# Fitting a helical minibinder to ferredoxin-NADP reductase

An arginine stands out at this site on ferredoxin-NADP reductase, sitting on a loop beside hydrophobic strand residues and offering both a charged tip and a long aliphatic stem. Its partner here is an 88-residue minibinder. All structures and binding outcomes below are computed predictions, with no experimental measurements behind them.

Target sequence: MFKIVKKQVLNSNVKLMEIDAPYVAKKAEPGQFIILRVNEFGERMPLTIADYDRVKGTITIIFQEVGQTTKLLGALEEGEYILDFVGPLGTASHFNNIKKVAVVGGGLGTAIAYPQAKKLHALGAEVDSIIGFRNEEFILLEDEMKAVSNRLFITTDDGSNGNKGFVTDTLKALIEEGNQYDLVIAIGPLIMMKFVSKLTKEHGIPTIVSMNPVMIDGTGMCGGCRVTVGGLTKFACVDGPDFDGHEVDFDEAIRRQQMYKSEEKDSEHHCKMETMGGNNNA

Starting binder: SEERIKELKAIMKEELAVFIKDYQAGDKKAYKNLVKQVKEKLGKIADKSFLKDMAFYLGIYLPNLSEKKLEKLADIMEQLIIKALANQ

Structure prediction before any mutation:
Amino acid sequence: MFKIVKKQVLNSNVKLMEIDAPYVAKKAEPGQFIILRVNEFGERMPLTIADYDRVKGTITIIFQEVGQTTKLLGALEEGEYILDFVGPLGTASHFNNIKKVAVVGGGLGTAIAYPQAKKLHALGAEVDSIIGFRNEEFILLEDEMKAVSNRLFITTDDGSNGNKGFVTDTLKALIEEGNQYDLVIAIGPLIMMKFVSKLTKEHGIPTIVSMNPVMIDGTGMCGGCRVTVGGLTKFACVDGPDFDGHEVDFDEAIRRQQMYKSEEKDSEHHCKMETMGGNNNA
Amino acid sequence: SEERIKELKAIMKEELAVFIKDYQAGDKKAYKNLVKQVKEKLGKIADKSFLKDMAFYLGIYLPNLSEKKLEKLADIMEQLIIKALANQ
């Protein structure tokens, strides 16, 4: 059982929880995720580790209440318990000799980008962060991102924060001003990551994207984490979630996302991880 | 106790190493043998709930299973052991 030690509403759709999970917190690294189960009747759900504190023994999760499992989680209060909380899972982000980085976050992807920006900042990199939202009501983690960035740029699609545009417009302007980025990190909607990766490929800038299962289907592990990278089939839950943005087939990922939304009921029951049958099934 | 958890984790790590080698070699009985050894060596801890959880998390790694995953898998088994001991 895993106690909820803090709960915060970040905006109308997004909640933050700190979970007492010292075993996970001991080993957590940026780019990794956990799998939780609210109760014995609930389905398992992957969530990105948005922060960790090794001393307090806590893991921070940030989630959108879009499905039944996330709504069940969001109904829990401080002092209540989560049945299962297992991790860290996935491959930790690796940063080798990065002096200057652009960190690009879109919507909830900002919560996934934050631990990476924090790590890069702690390693001494110059961090330009660019985060984009539909409107100013949905802005999240502004103060947190500001604290781990040398410069922070916030865009809204409608201009409600006074800065109308897309994150790619801002990134393009920064590159054209002569900023020499060793790395670009882009985390957000598939279309956003596609256009960031296209822009950075034109300029020869190494690019990492996070193909997180929550960002792909928002409901679970089954079928939604498959990605074609460099012509090879990969799985975000095992091989990622970080991939080379210039090698990802974003058009296939977008088509798969639309297909799985229409067929979600059948594919969720046939997740291949269930086929191991680790009980009396011969 | 912390010593008991460490002992059980070490047992799981050894059995997982055997499983990984047998599975990579195409032994169709590799998982059945793992379950048998886990039941024998962990006793009451290896109940239906534990074995279901083991199957789920092991299944996540099957597509690219290798000895490089052993330490991660052992860490997951340690968490399952802690859960099982807390329920006794």
């Amino acid at each position: 059982m895993f106690k909820i030690v803090k709960k915060q509403v970040l905006n109308s759709n997004v909640k933050l929880m700190e979970i007492d999970a010292p075993y996970v917190a001991k080993k957590a690294e940026p780019g990794q995720f956990i799998i939780l189960r609210v109760n014995e009747f609930g389905e398992r759900m992957p969530l990105t580790i948005a922060d960790y504190d090794r001393v307090k023994g806590t893991i921070t999760i940030i989630f959108q209440e879009v499905g039944q499992t996330t709504k069940l989680l969001g109904a829990l209060e401080e002092g209540e318990y989560i049945l299962d909380f297992v991790g860290p899972l996935g491959t930790a982000s690796h940063f080798n000799n990065i002096k200057k980085v652009a960190v690009v976050g879109g919507g909830l992807g900002t919560a996934i980008a934050y631990p990476q920006a924090k790590k890069l900042h702690a390693l001494g990199a110059e961090v330009d962060s660019i985060i984009g939202f539909r409107n100013e009501e949905f802005i999240l983690l502004e103060d947190e991102m500001k604290a781990v960035s040398n410069r922070l740029f916030i865009t809204t699609d409608d201009g409600s924060n006074g800065n109308k545009g897309f994150v790619t417009d801002t990134l393009k302007a920064l590159i054209e001003e002569g900023n020499q980025y060793d790395l670009v990190i882009a985390i957000g909607p598939l279309i956003m990551m596609k256009f960031v990766s296209k822009l950075t490929k034109e300029h020869g800038i190494p690019t990492i994207v996070s193909m997180n299962p929550v960002m792909i289907d928002g409901t679970g592990m089954c079928g939604g984490c498959r990605v074609t990278v460099g012509g090879l089939t990969k799985f975000a839950c095992v091989d990622g979630p970080d991939f080379d943005g210039h090698e990802v087939d974003f058009d296939e990922a977008i088509r798969r996302q639309q297909m799985y939304k229409s067929e979600e009921k059948d594919s969720e029951h046939h997740c291949k991880m269930e086929t191991m049958g680790g009980n009396n099934n011969a | 106790s912390e010593e008991r958890i460490k002992e059980l984790k070490a047992i799981m790590k050894e059995e997982l190493a055997v499983f990984i080698k047998d599975y990579q070699a195409g032994d169709k009985k590799a998982y059945k043998n793992l379950v048998k050894q886990v039941k024998e060596k962990l006793g009451k801890i290896a109940d239906k709930s534990f074995l279901k959880d083991m199957a789920f998390y092991l299944g996540i790694y099957l597509p690219n299973l290798s000895e490089k995953k052993l330490e991660k898998l052992a860490d997951i088994m340690e968490q399952l052991i802690i859960k099982a001991l807390a329920n006794q």

Each design is compared with the parent sequence it is made from, meaning the best one so far.

## Helix 4 and the loop before it

With leucine in place of Lys72 and glutamate in place of Ile82, the binder's predicted association with the target deteriorates sharply. In the parent, Lys72 hydrogen bonds to the backbone of target Pro88, and Ile82 rests against target Tyr23. The variant has no reliable bound structure. Leucine cannot donate that hydrogen bond and glutamate puts a charge into a nonpolar contact, so either helix 4 substitution could be responsible.

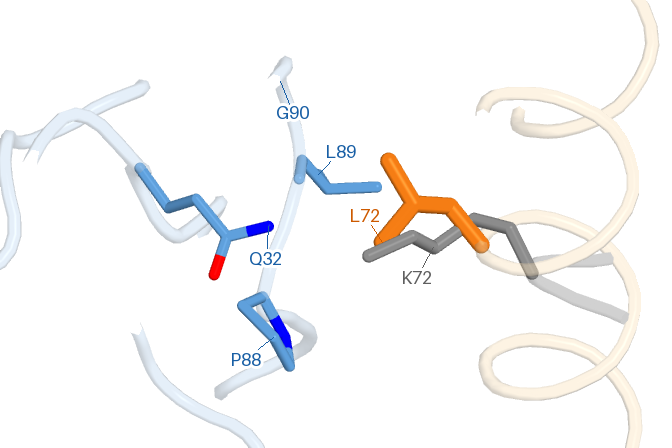
Leucine in place of Lys72, overlaid on the parent pose, with the old side chain gray, the new one orange, and target Gln32, Pro88, Leu89 and Gly90 blue. Throughout, dashed lines are the polar contacts of just the one model drawn; the text counts only contacts that most of the models share.

With arginine in place of Lys52, aspartate in place of Glu78 and leucine in place of Lys83, binding is predicted to be weaker than for the parent sequence. Lys52, on helix 3, has no stable partner, but Glu78 leans on and hydrogen bonds to target Tyr23. Lys83 forms a salt bridge with target Asp84, despite the nearby positive charge of target Arg37. Losing that bridge may matter, though the variant's placement is too uncertain to tell.

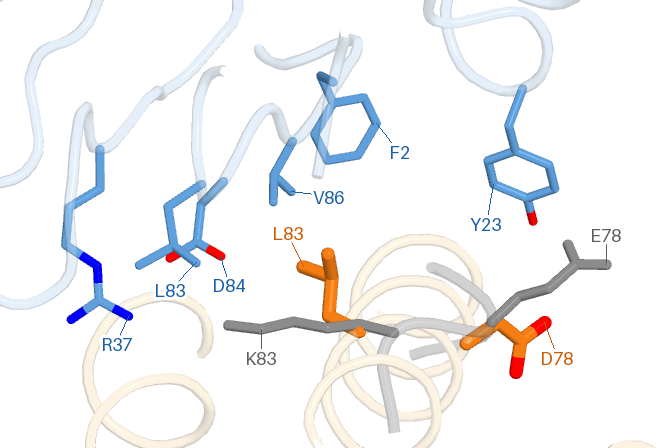
Leucine in place of Lys83 and aspartate in place of Glu78, with target Tyr23, Arg37 and Asp84.

Modelling glutamate in place of Pro63, with arginine in place of both Asn64 and Gln79, suggests much poorer binding. In the parent's loop, Pro63 lies against target Phe235 and Asn64 hydrogen bonds to target Asp239. On helix 4, Gln79 touches target Tyr23 and hydrogen bonds to the backbone of target Gly87. No dependable pose emerges, and the three effects cannot be separated.

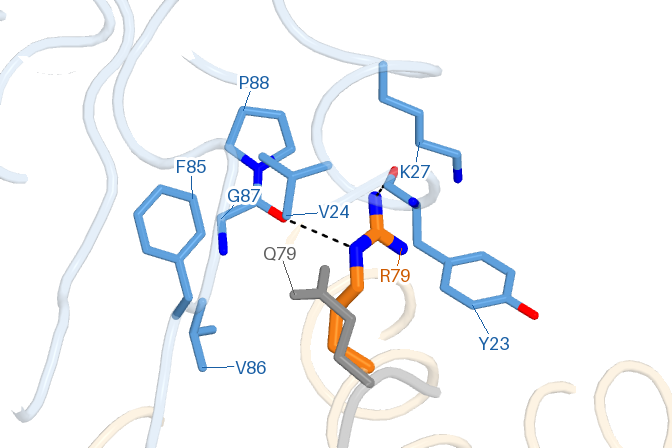
Arginine in place of Gln79, with target Tyr23, Lys27, Val86 and Gly87.

Versus the parent sequence, the design with tyrosine in place of Lys52, leucine in place of Pro63 and histidine in place of Lys83 is expected to be the weaker binder. Its position on the target is unresolved. Leucine may loosen the loop beside target Phe235, while a mostly neutral histidine would be a poor salt bridge partner for target Asp84.

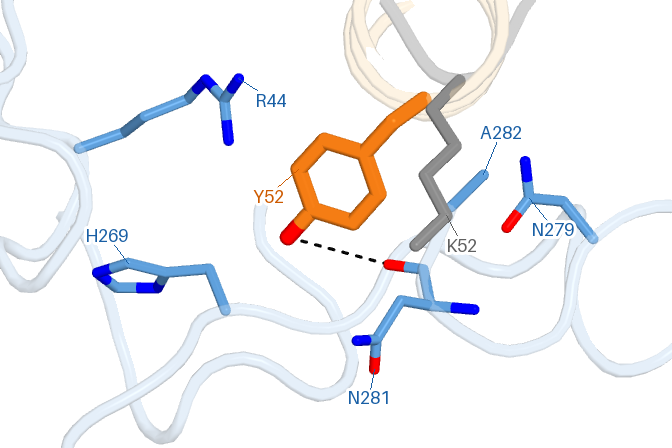
Tyrosine in place of Lys52, with target Arg44, His269 and Asn279.

## Helix 3 and the contacts around target Arg44 and Tyr23

With leucine in place of Tyr57, the computed association falls off steeply. This helix 3 tyrosine covers Ile35 and Val86 on the target's strands, and without it the binder finds no convincing pose. Since this is a lone substitution and leucine is also hydrophobic, the patch probably needs the reach or flat face of the ring.

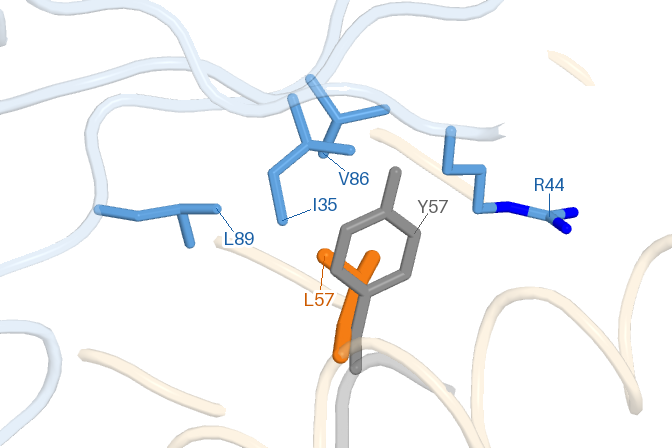
Leucine in place of Tyr57, with target Ile35, Arg44, Val86 and Leu89.

With tyrosine in place of Leu51, glutamine in place of Asp53 and isoleucine in place of Phe56, predicted binding is far weaker than for the parent sequence. Leu51 makes no lasting target contact, whereas Asp53 forms a salt bridge with target Arg44, and Phe56 lies against that arginine and target Ile35. The new contacts cannot be trusted, but removing both the charge and the ring beside the arginine is a plausible cause.

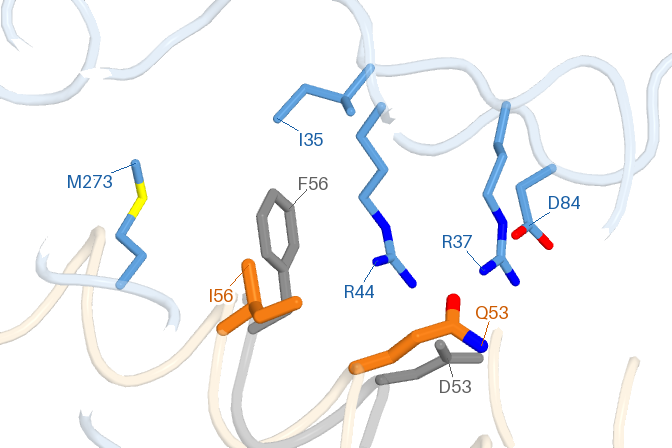
Isoleucine in place of Phe56 and glutamine in place of Asp53, overlaid on the parent pose, with target Ile35, Arg44 and Asp84.

Modelling serine in place of Asp53 and aspartate in place of Glu78 suggests essentially unchanged binding, so the parent stays. Ser53 trades the salt bridge with target Arg44 for a hydrogen bond and removes a negative charge near target Asp84. The shorter Asp78 only grazes target Tyr23. The binder shifts, losing its loop contacts with target Phe235 and Asp239, while its Asp75 picks up target Tyr23 and its Ile76 meets target Val86. These gains and losses may cancel.

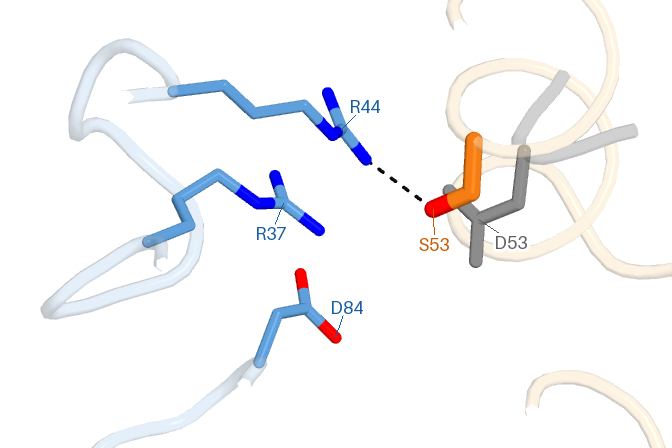
Serine in place of Asp53, with target Arg37, Arg44 and Asp84.

Versus the parent sequence, the design with tryptophan in place of Leu58 and aspartate in place of Leu62 is predicted to bind more weakly. Neither leucine consistently touches the target and the variant cannot be placed reliably, so contacts do not explain this. Added bulk or charge might disturb how helix 3 sits within the binder.

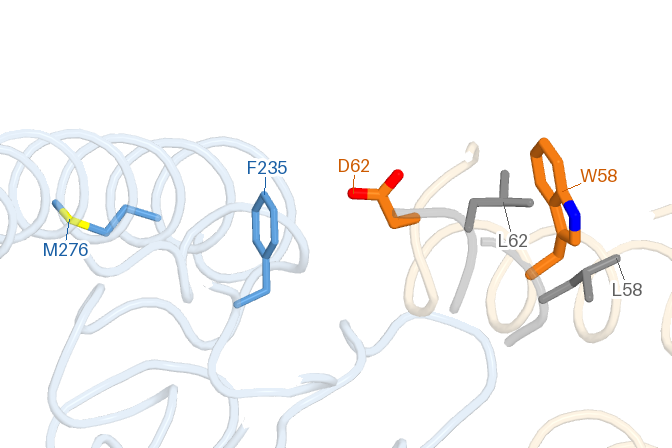
Aspartate in place of Leu62 and tryptophan in place of Leu58, with target Phe235 and Met276.

With threonine in place of Lys52 and serine in place of Gln79, the modelled association seems to deteriorate, and the bound geometry is uncertain. Serine is probably too short to reproduce glutamine's contacts with target Tyr23 and Gly87. Threonine is also a poor helix former, so either could contribute.

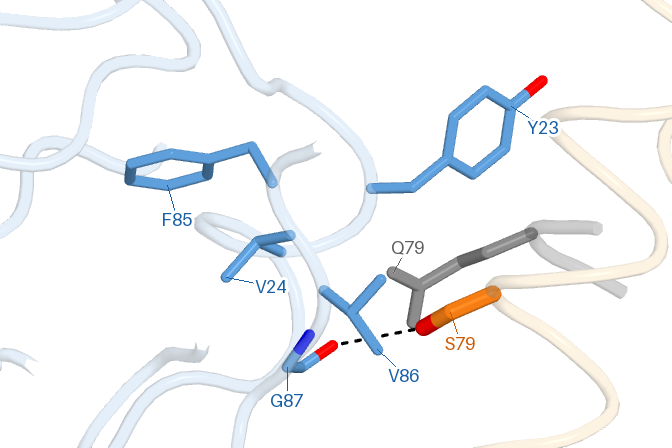
Serine in place of Gln79, with target Tyr23, Val24 and Gly87.

With glutamate in place of Lys52, binding is predicted to be stronger than for the parent sequence. Where lysine has no regular partner, glutamate just brushes target Arg44. Elsewhere, binder Asp75 gains a backbone hydrogen bond with target Tyr23, and binder Lys83 is no longer close to target Arg37. With so little direct contact, the likely benefit is a more favorable charge near Arg44, something the earlier arginine, tyrosine and threonine do not supply to the same degree. This design becomes the parent.

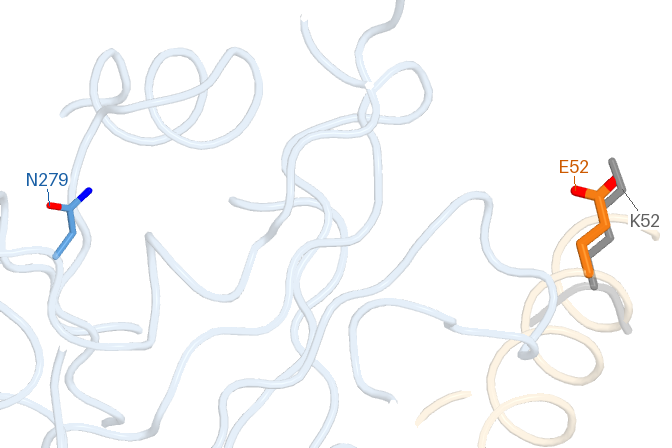
Glutamate in place of Lys52, with target Asn279.

Modelling leucine in place of Glu78 suggests about the same binding, and the substitution is not kept. Leucine gives up glutamate's hydrogen bond and packing with target Tyr23, and binder Asp75 loses its backbone hydrogen bond to that residue. Those contacts apparently contribute little.

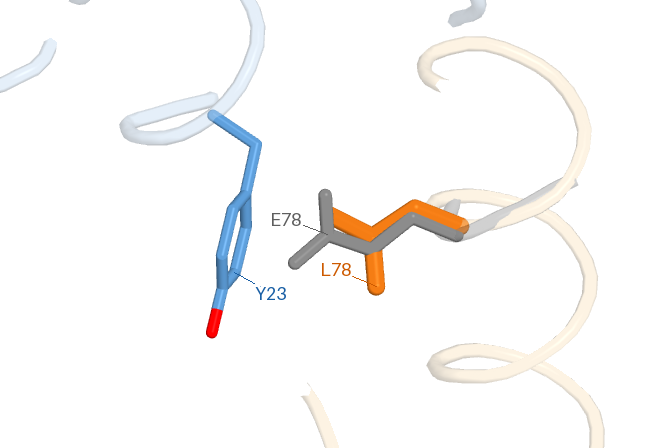
Leucine in place of Glu78, with target Tyr23.

Versus the parent sequence, the design with aspartate in place of Phe56 is expected to be a far weaker binder. It yields no credible pose. A carboxylate could in principle pair with target Arg44, but it probably cannot replace a ring spread across both that arginine and target Ile35.

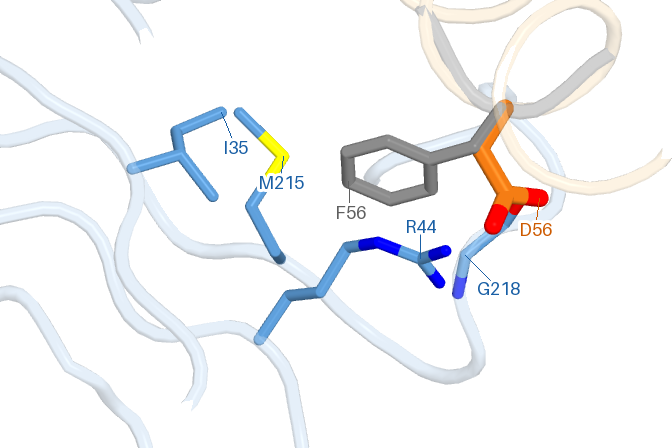
Aspartate in place of Phe56, overlaid on the parent pose, with target Ile35, Arg44 and Met215.

## The target's loops and the binder's helical body

With phenylalanine in place of Tyr61, tyrosine in place of Lys69 and glutamine in place of Lys72, the predicted association improves. On helix 3, Phe61 keeps the tyrosine's contact with target Val238 and adds target Leu89. On helix 4, Tyr69 settles against Val238, which the lysine hardly reaches. Gln72 hydrogen bonds to the backbones of target Pro88 and Gly90, where this parent's lysine engages only Gly90.

Binder Ile76 also gains target Val86, although the hydrogen bonds from binder Asp75 and Glu78 to target Tyr23 disappear. Fuller nonpolar packing and a well-placed amide could both help, but no single substitution can take the credit. All three carry forward.

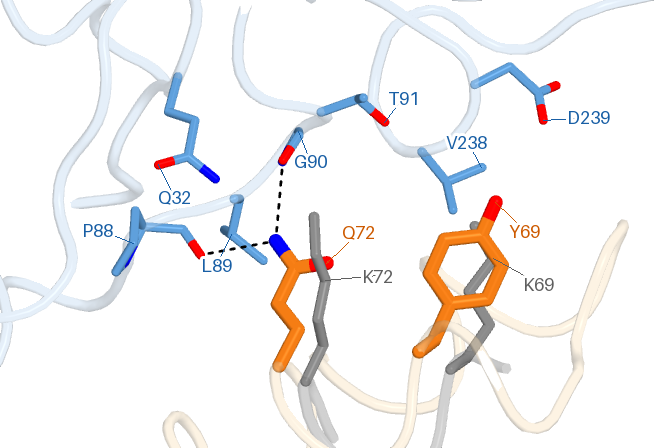
Glutamine in place of Lys72 and tyrosine in place of Lys69, with target Pro88, Leu89, Gly90 and Val238.

With aspartate in place of Phe56 on this updated parent, computed binding is far weaker. This time there is a shifted pose to inspect, in which Asp56 touches target Arg44 and forms a salt bridge with it, and binder Tyr57 also engages the arginine. However, position 56 loses target Ile35, and binder Gln72 loses its bond to target Pro88. A new charge pair apparently cannot pay for the missing ring.

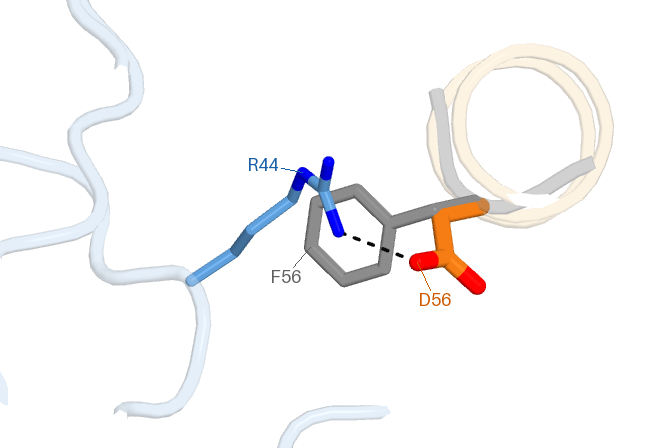
Aspartate in place of Phe56, with the parent binder overlaid on the new pose beside target Arg44.

Modelling asparagine in place of Lys44, in a binder loop, suggests unchanged binding. Neither side chain holds a contact with the target, which fits the neutral result, and the parent keeps its lysine.

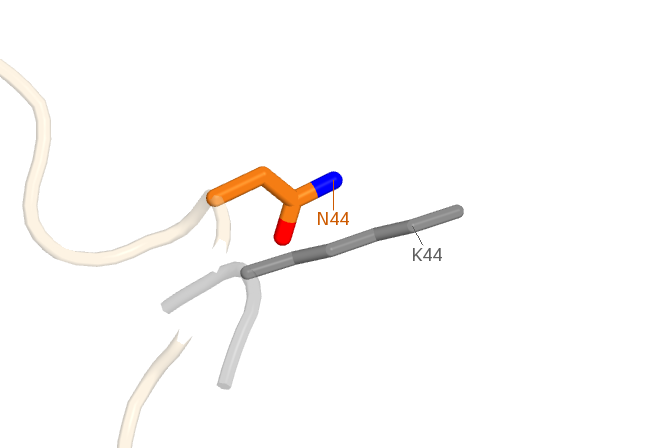
Asparagine in place of binder Lys44, with no target residue near enough to draw.

Versus the parent sequence, the design with isoleucine in place of Val18 and glutamine in place of Leu58 is predicted to be the stronger binder. These positions, on helices 1 and 3, have no persistent target contact before or after. Binder Ile76 gains packing against target Gly87, but contacts otherwise explain little. An adjustment within the binder's fold is possible, and both substitutions are kept.

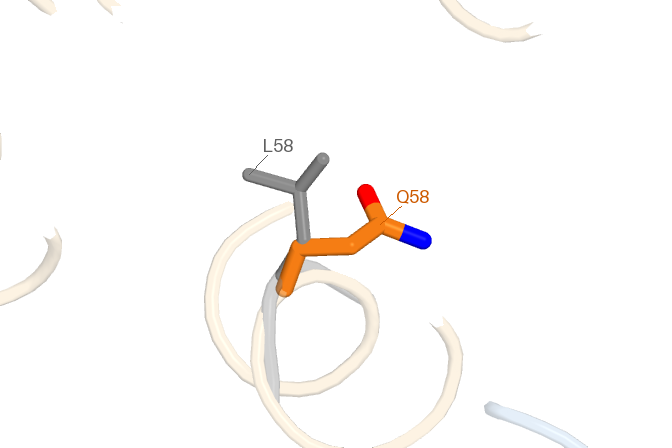
Glutamine in place of binder Leu58, with no target residue near enough to draw.

With leucine in place of Phe56, the modelled association seems to deteriorate. Leucine still lies against target Arg44 but loses target Ile35. Binder Asn64 also stops packing against target Asp239, and binder Tyr69 loses a hydrogen bond to the backbone of target Val238. The penalty is smaller than with aspartate, suggesting that a smaller hydrophobic side chain does part of the ring's job.

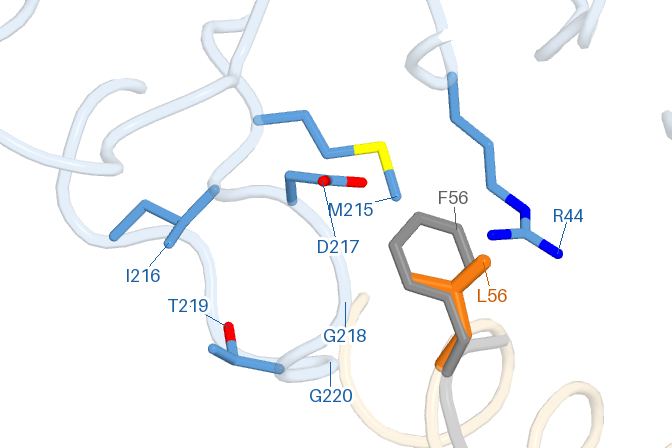
Leucine in place of Phe56, with target Arg44, Met215 and Gly220.

## The whole interface

The best design has Ile18, Glu52, Gln58, Phe61, Tyr69 and Gln72 as its new residues, and is predicted to bind far better than the start, with a confidently modelled interface.

Final binder: SEERIKELKAIMKEELAIFIKDYQAGDKKAYKNLVKQVKEKLGKIADKSFLEDMAFYQGIFLPNLSEKYLEQLADIMEQLIIKALANQ

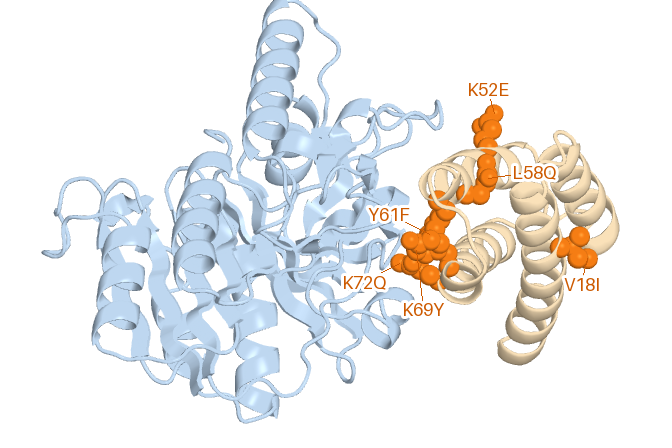
The final complex, with the target pale blue, the binder pale orange and the side chains that differ from the start as orange spheres.

The predictions favor aromatic side chains on helix 3, with Phe56 against target Ile35 and Arg44, and Tyr57 across target Ile35 and Val86. Single substitutions support both, as they do glutamate at binder position 52. As a group, Phe61, Tyr69 and Gln72 are also favored, supplying rings for target Leu89 and Val238 and an amide for the backbone at target Pro88 and Gly90. Ile18 and Gln58 appear to help indirectly, with their shares unknown.

The binder's Pro63, Asn64, Gln79, Ile82 and Lys83 add packing, hydrogen bonds and a salt bridge, and look worth keeping, though none is tested alone. Its Ile60 and Ile76 provide nonpolar contacts and its Asp75 pairs with target Lys27, all without being varied. Binder positions 44 and 78 seem more tolerant, and possibly 53 as well.

Above all, the predictions argue against swapping either central ring for leucine, or trading Phe56 for an acid, even when that acid makes a salt bridge with the target's arginine.